A tryptophan in a loop, beside a largely helical patch bearing methionine, leucine and charged side chains, marked the binding site on an actinomycete 2-succinyl-6-hydroxy-2,4-cyclohexadiene-1-carboxylate synthase. The binder was a nanobody, numbered here sequentially along its chain. All structures and all verdicts on binding came from computation, not from experiment.

Target sequence: MNLAYDERGKGDPVLFIAGRGGAGRTWHLHQVPALQRAGYRVITFDNRGVGATENAEGFGTEQMVADTAELIEKLGAAPAHVVGVSMGSFIAQELMLARPDLVRSAVLMATRGRHDRAREFFRTAERDLAASGVQLPPTFDAKVRMLESFSPKTLNDDVLVRDWSEMFTMWPTKQTPGLVAQSDAAPVGNRLPAYRAITAPVLVIGFADDVVLPPHLGREVADAIPNARYLEIPDTGHLGFIEKPDAVNAALLEFLAGQP

Starting nanobody: QVQLQESGGGLVQAGGSLRLSCAASGSGFFHINDGWYRQAPGKQRELVAAINFQEVEAYANSVKGRFTISRDNAANTVYLQMNSLKPEDTAVYYCNVFTRYKPGSSRNYWGQGTQVTVSS

Folding the sequences together gives this model.
Amino acid sequence: MNLAYDERGKGDPVLFIAGRGGAGRTWHLHQVPALQRAGYRVITFDNRGVGATENAEGFGTEQMVADTAELIEKLGAAPAHVVGVSMGSFIAQELMLARPDLVRSAVLMATRGRHDRAREFFRTAERDLAASGVQLPPTFDAKVRMLESFSPKTLNDDVLVRDWSEMFTMWPTKQTPGLVAQSDAAPVGNRLPAYRAITAPVLVIGFADDVVLPPHLGREVADAIPNARYLEIPDTGHLGFIEKPDAVNAALLEFLAGQP
Amino acid sequence: QVQLQESGGGLVQAGGSLRLSCAASGSGFFHINDGWYRQAPGKQRELVAAINFQEVEAYANSVKGRFTISRDNAANTVYLQMNSLKPEDTAVYYCNVFTRYKPGSSRNYWGQGTQVTVSS
């Protein structure tokens, strides 16, 4: 499938994989400039189900992994460093199993290796809303996104709350067939035993106040992967790469600089 | 420090076109949200068009299909193409740039405004 992508800089390739509903351009807010300044070739793209493919249906994790592999090959970027968040971390985990030849190292932010009851319920609820065609009032949608995205410390900062509430209210969630398909595409069951076969060096980053994918789930992934480190960033919610960009960027750059 | 320079306003006959430009000067910032607003005499300032960092566009209902917002990231400039202009489009048009380098450093910047007058 031809997915929209962007490349910046020259050097060792680093491919970023966005979470559910996220456009590749999200990475240009903080991560792309930092890695480009550090001398990396930075690749971002729109996953199947967003942007030009927002009406795509009937795809699973396997198709999204294949899409990522095809992009790495098309761009002559093998082996690449891969950085994922949320769904993008799930894709990176399964890519390392299916195509270890394509991945030089990985950073997995806000990830899991299994569902628990809460995560399965949250996924079902989000999928049901998307499939229903209901449009929430924009300020209510913004409130829910803020509660999911940011730490309590950020949510008690009047300036940050003003700015983000206005931003999320202006750009409400668009419920599309691709968003439904991405919800259904998440790996099911317990994948932790399979992750023991991942050989690439990995950094797992957990966000201490993440209620969507709590840090203990990421620690389970780090414990399962033989060559993995775990880092937890305090006072940070699910959108930690936006909420604490300096801390995330420093961790990314430190890890990548340590790779042969 | 961001400074905004607006241009492209003026007098035009109904049915005509204008292109507004808003050049942002400064370094080390990223456009989180860019917008064009307008204020007609005796009315409140209203959103006309916006484009976010993901390049998703939004338009007021009164201008959909006639106006197009765009951004040239290399030139650090936001444009508003205004076609099929009507007398009710007469207003002062303001550029707004919301920029964020990190949490707690976001700022809204406003241009001085440019007059658009559409004669019947």

Initially, the nanobody's CDR1 lay against target His28, Leu29 and Met167, and its Asn33 hydrogen-bonded to target Trp171. CDR2 reached from Trp171 to Ala23, Arg25 and Thr26, while CDR3 met Asp163 and Trp164. Each mutant was made from, and compared with, the working design, the best one up to that point.

## Mutant 1: F53V

Phe53 in CDR2 rested against target Arg25, Thr26, Leu29 and Met167. Changing it to valine was predicted to be deleterious. No reliable pose emerged, but valine was probably too short to span these residues.

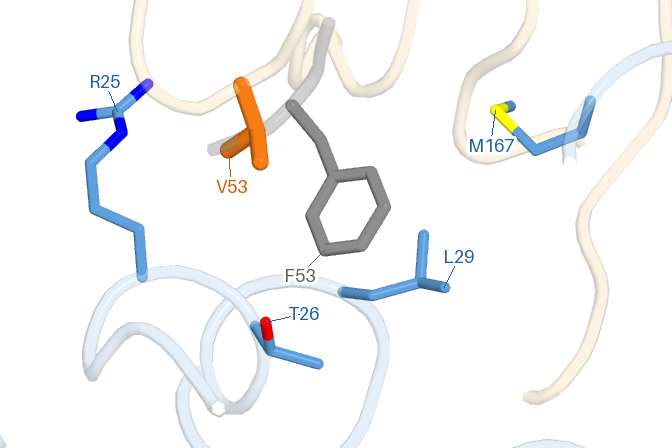
F53V near target Arg25, Thr26, Leu29 and Met167, with the old side chain gray, the new one orange and target residues blue. Each close-up shows one of several predicted models, with close polar atoms joined by dashes; some don't hold up in repeat predictions, and the text doesn't count them.

## Mutant 2: E55G

Glu55 in CDR2 lay against target Arg25. The glycine mutant came out behind in the prediction, and its placement was uncertain. Losing a negative charge beside arginine, or loosening the loop, may have been responsible.

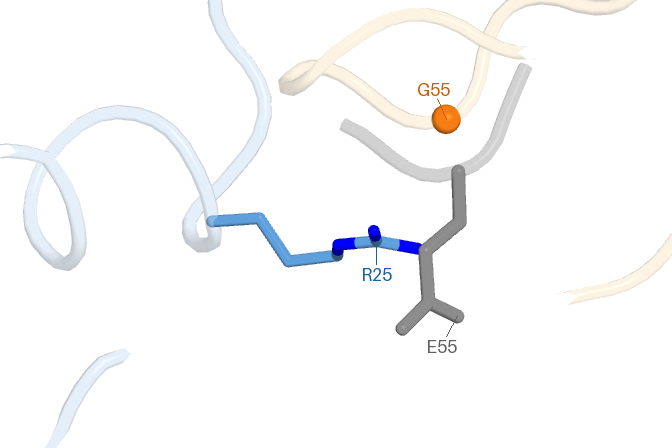
E55G beside target Arg25.

## Mutant 3: Q54Y and F98I

Gln54 in CDR2 touched target Ala23 and hydrogen-bonded to Thr26, while Phe98 in CDR3 contacted target Asp163. Together, the changes were predicted to be strongly deleterious. With no dependable pose, the cost could not be divided between the bulkier tyrosine and the lost phenylalanine ring.

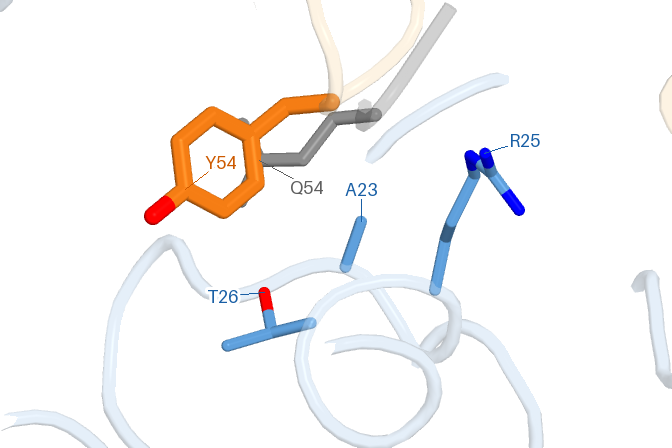
Q54Y with target Ala23, Arg25 and Thr26.

## Mutant 4: I51V

Ile51 in CDR2 only grazed target Trp171. Shortening it was predicted to be neutral. Valine grazed the same ring, suggesting a peripheral position, and a new contact between binder Arg100 and target His30 brought no evident advantage.

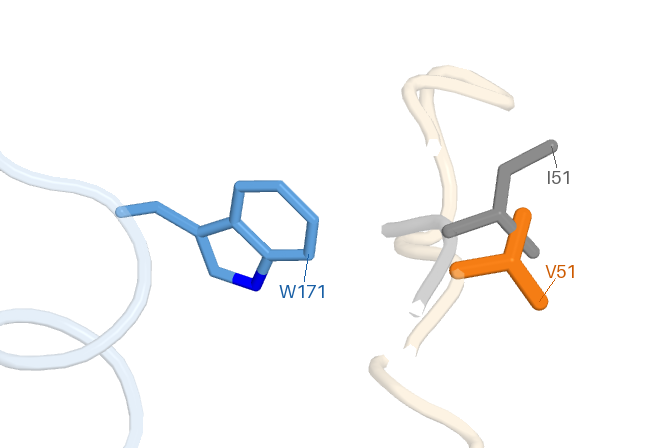
I51V near target Trp171.

## Mutant 5: N52D and V56A

Asn52 and Val56 in CDR2 both leaned on target Trp171. In the prediction, this double mutant fell behind. Its pose was unresolved, though either placing a charge beside the indole ring or removing nonpolar cover could have been costly.

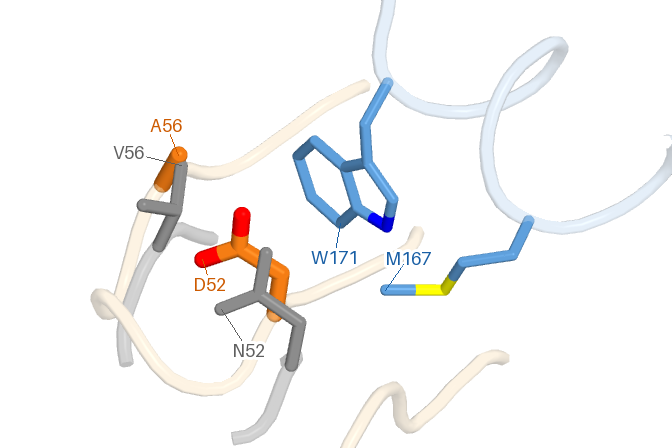
N52D and V56A with target Met167 and Trp171.

## Mutant 6: Q54A and P103S

Gln54 contacted target Ala23 and Thr26, while Pro103 in CDR3 brushed target Leu160, Glu243 and Lys244. The pair came out level in the prediction. Ala54 lightly touched Ala23 and Arg25, and Ser103 skimmed Asp246. Binder Arg100 gained hydrogen bonds to target His30 and the Ile242 backbone, perhaps offsetting the lost bond to Thr26.

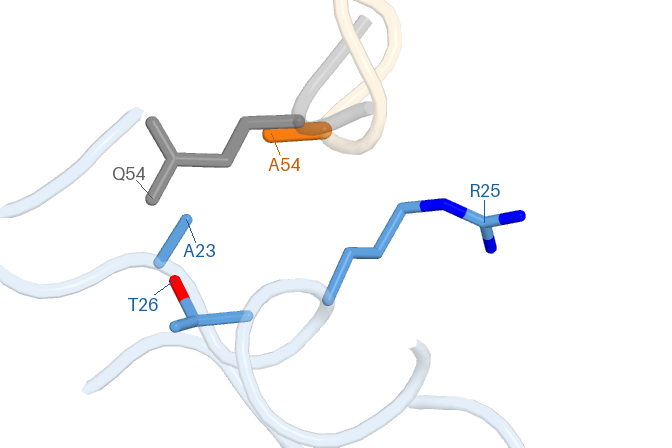
Q54A with target Ala23, Arg25 and Thr26.

## Mutant 7: G28D

Gly28 in CDR1 had no lasting contact with the target. Aspartate here was predicted to be beneficial, and the mutant became the working design. Asp28 formed a salt bridge with target Arg37, which probably extended the interface at its edge.

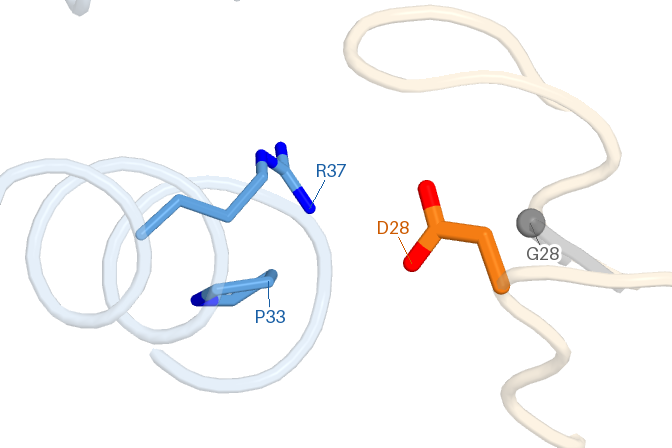
G28D near target Pro33 and Arg37.

## Mutant 8: F30Y and Q54E

Phe30 in CDR1 lay on target His28 and Leu29, and Gln54 now touched only Ala23. The combination was predicted to be deleterious. Tyr30 and Glu54 kept the same partners, so the contacts did not explain the decline.

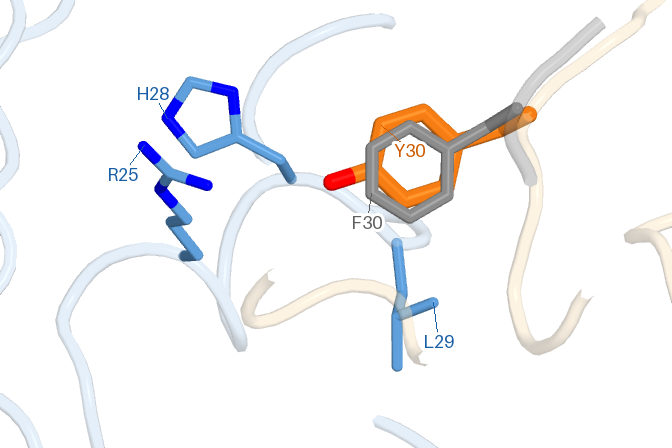
F30Y with target Arg25, His28 and Leu29.

## Mutant 9: F30A

This change removed the Phe30 ring from target His28 and Leu29. Its predicted effect was neutral. Ala30 still reached Leu29, and rearrangements may have compensated: binder Phe53 lost its hold on target Arg25, but Glu55 formed a salt bridge there and Gln54 regained its bond to Thr26.

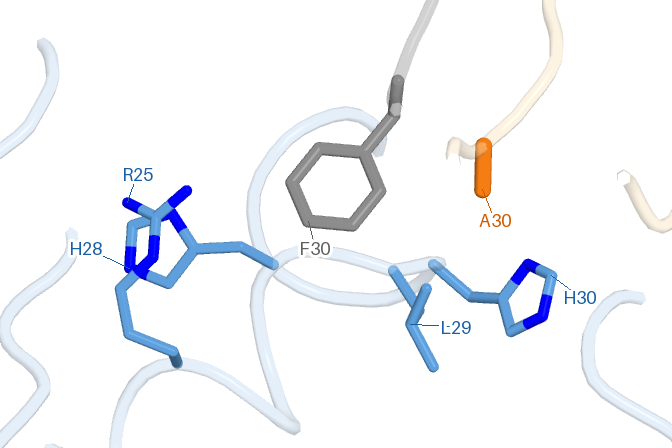
F30A with target Arg25, His28, Leu29 and His30.

## Mutant 10: N52L and F53Y

Asn52 lay on target Trp171. Phe53 contacted target Arg25, Thr26 and Met167, with its backbone hydrogen-bonded to Arg25. Replacing both left the mutant far behind in the prediction, without a trustworthy pose. Either the branched leucine or the added hydroxyl may have fitted poorly.

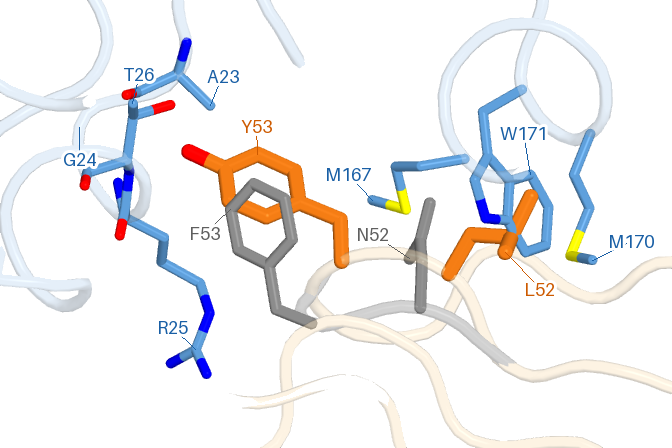
F53Y and N52L laid onto the earlier design's pose, with nearby target residues including Arg25, Thr26, Met167 and Trp171.

## Mutant 11: E57M

Glu57 in CDR2 made only glancing contact with target Trp171. Methionine was predicted to be neutral. It touched the ring just as lightly, so its nonpolar side chain apparently found little to cover.

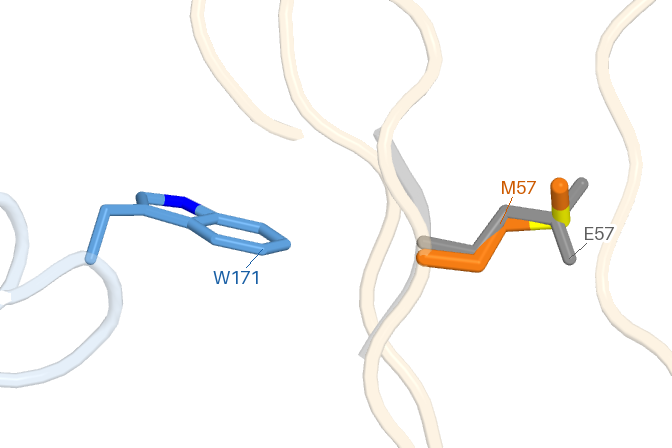
E57M near target Trp171.

## Mutant 12: H31F and S106I

Neither His31 in CDR1 nor Ser106 in CDR3 held a steady target contact in the working design. The double mutant came out ahead in the prediction and was carried forward. In a shifted pose, the Phe31 backbone hydrogen-bonded to target Arg25, and Ile106 settled against Asp163, Trp164 and Met167. Added nonpolar contact may have outweighed the loss of binder Asn33's bond to Trp171, although neither change could be credited alone.

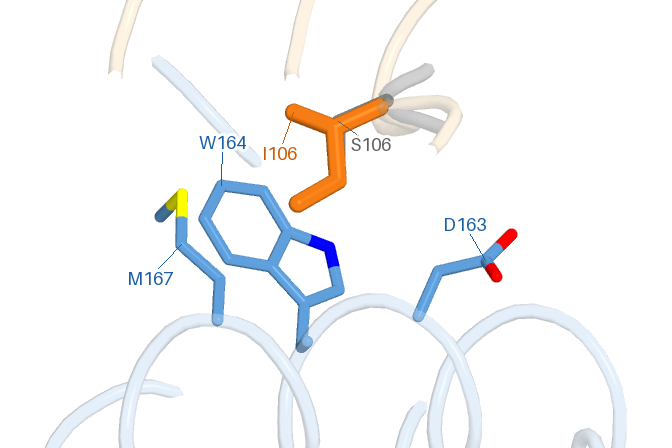
S106I with target Asp163, Trp164 and Met167, the old binder laid onto the new pose.

## Mutant 13: N33L and I106M

Asn33 rested on target Trp171, and Ile106 on Asp163, Trp164 and Met167. Changing both was predicted to be strongly deleterious, and no convincing pose remained. Leucine could not restore asparagine's side-chain hydrogen bond, and methionine might have crowded its neighbors, but the effects were inseparable.

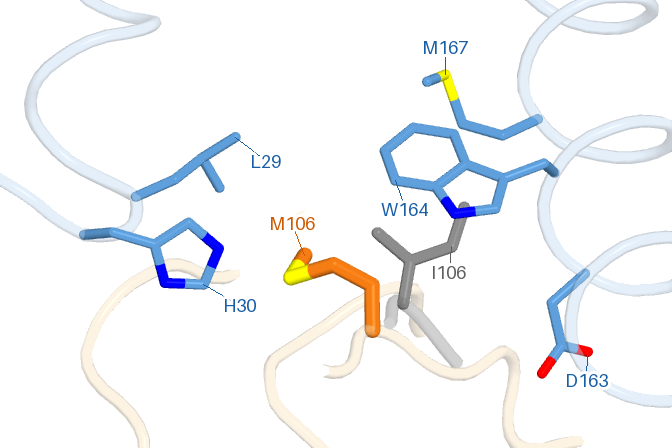
I106M with target Leu29, His30, Asp163, Trp164 and Met167.

## Mutant 14: F98N

Phe98 now lay across target Glu166, Met167 and Met170. Asparagine put the mutant behind in the prediction. It scarcely reached Met167, suggesting that a small amide could not replace a broad ring against the methionines.

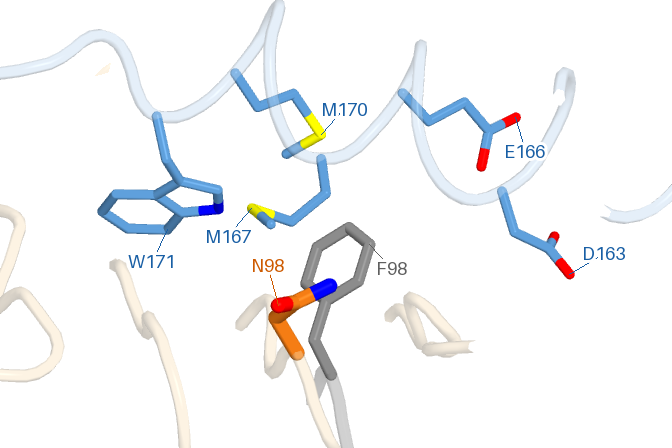
F98N with target Asp163, Glu166, Met167, Met170 and Trp171.

## Mutant 15: F98G

Glycine removed the side chain that had covered target Glu166, Met167 and Met170. This was predicted to be deleterious. Gly98 made no steady contact, and binder Asn108 lost a hydrogen bond to target Glu166. The missing ring probably left the patch uncovered.

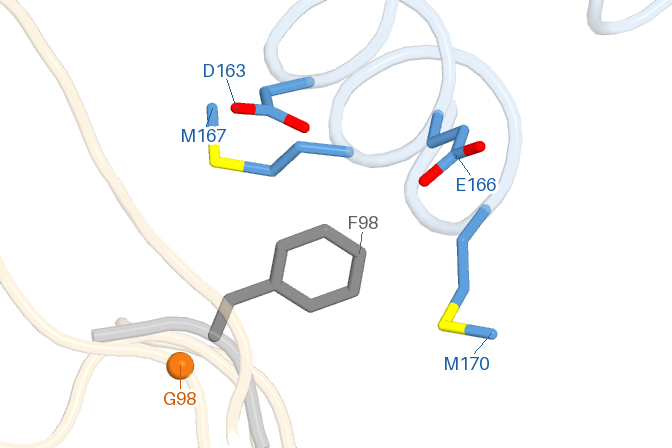
F98G with target Asp163, Glu166, Met167 and Met170.

## Mutant 16: F98L

Leucine offered a nonpolar substitute for the ring on target Glu166, Met167 and Met170. It came out behind in the prediction, despite renewed binder contacts with Trp171. Leu98 retained only Met167, so all three results suggested that this position needed breadth as well as hydrophobicity.

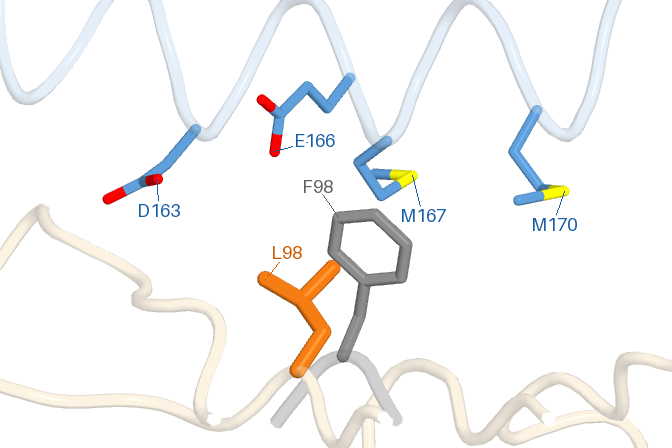
F98L with target Asp163, Glu166, Met167 and Met170.

## Mutant 17: I106T

Ile106 sat against target Asp163, Trp164 and Met167. The smaller, more polar threonine was predicted to be strongly beneficial and was kept. The pose shifted again, leaving Thr106 just brushing target Leu29 and His30. Binder Phe98 took over isoleucine's former partners, Asn33 recovered its bond to Trp171, and Leu47 and Ala50 met Met170, while Phe31 lost its bond to Arg25. Threonine probably helped by making room for this arrangement.

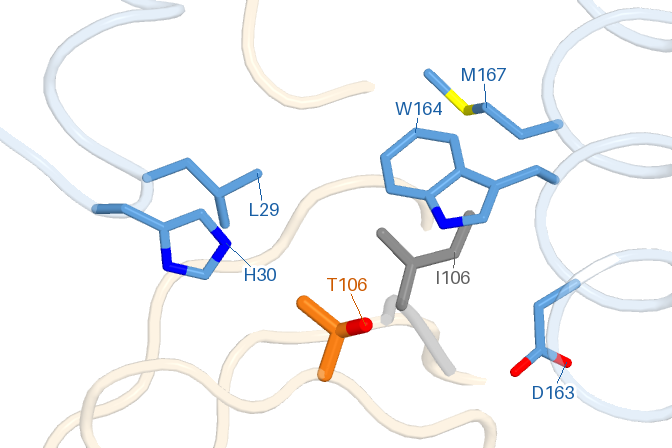
I106T with target Leu29, His30, Asp163, Trp164 and Met167.

## What the target wants

Mutant 17 was the best design overall. Carrying G28D, H31F and S106T relative to the start, it came out far ahead in the prediction, with a confidently modelled interface.

Final nanobody: QVQLQESGGGLVQAGGSLRLSCAASGSDFFFINDGWYRQAPGKQRELVAAINFQEVEAYANSVKGRFTISRDNAANTVYLQMNSLKPEDTAVYYCNVFTRYKPGSTRNYWGQGTQVTVSS

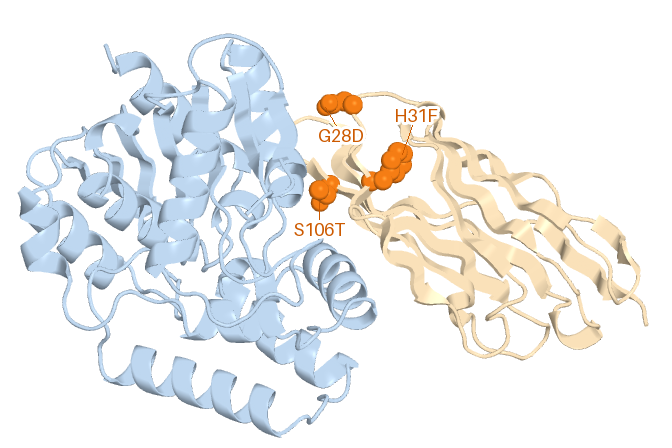
The final complex, with the target pale blue, the binder pale orange and side chains that differ from the start as orange spheres.

The predictions favored phenylalanine at binder positions 53 and 98, approaching target Met167 along with Ile32. Target Trp171 was hydrogen-bonded by binder Asn33 and surrounded by the compact, uncharged Ala50, Asn52, Val56 and Ala58, with framework Leu47 covering nearby Met170. Binder Phe30 and Arg100 held target His28 and Leu29, although position 30 tolerated alanine.

At position 106, the predictions preferred threonine to isoleucine, despite its lighter contact. Aspartate at 28 was also favored, though its salt bridge was not among the final contacts, and positions 51 and 57 accepted the substitutions tried. The predictions argued against shrinking Phe53 or Phe98 and against glycine at 55. They also discouraged replacing Asn33 or Asn52, although those changes were tested only in pairs.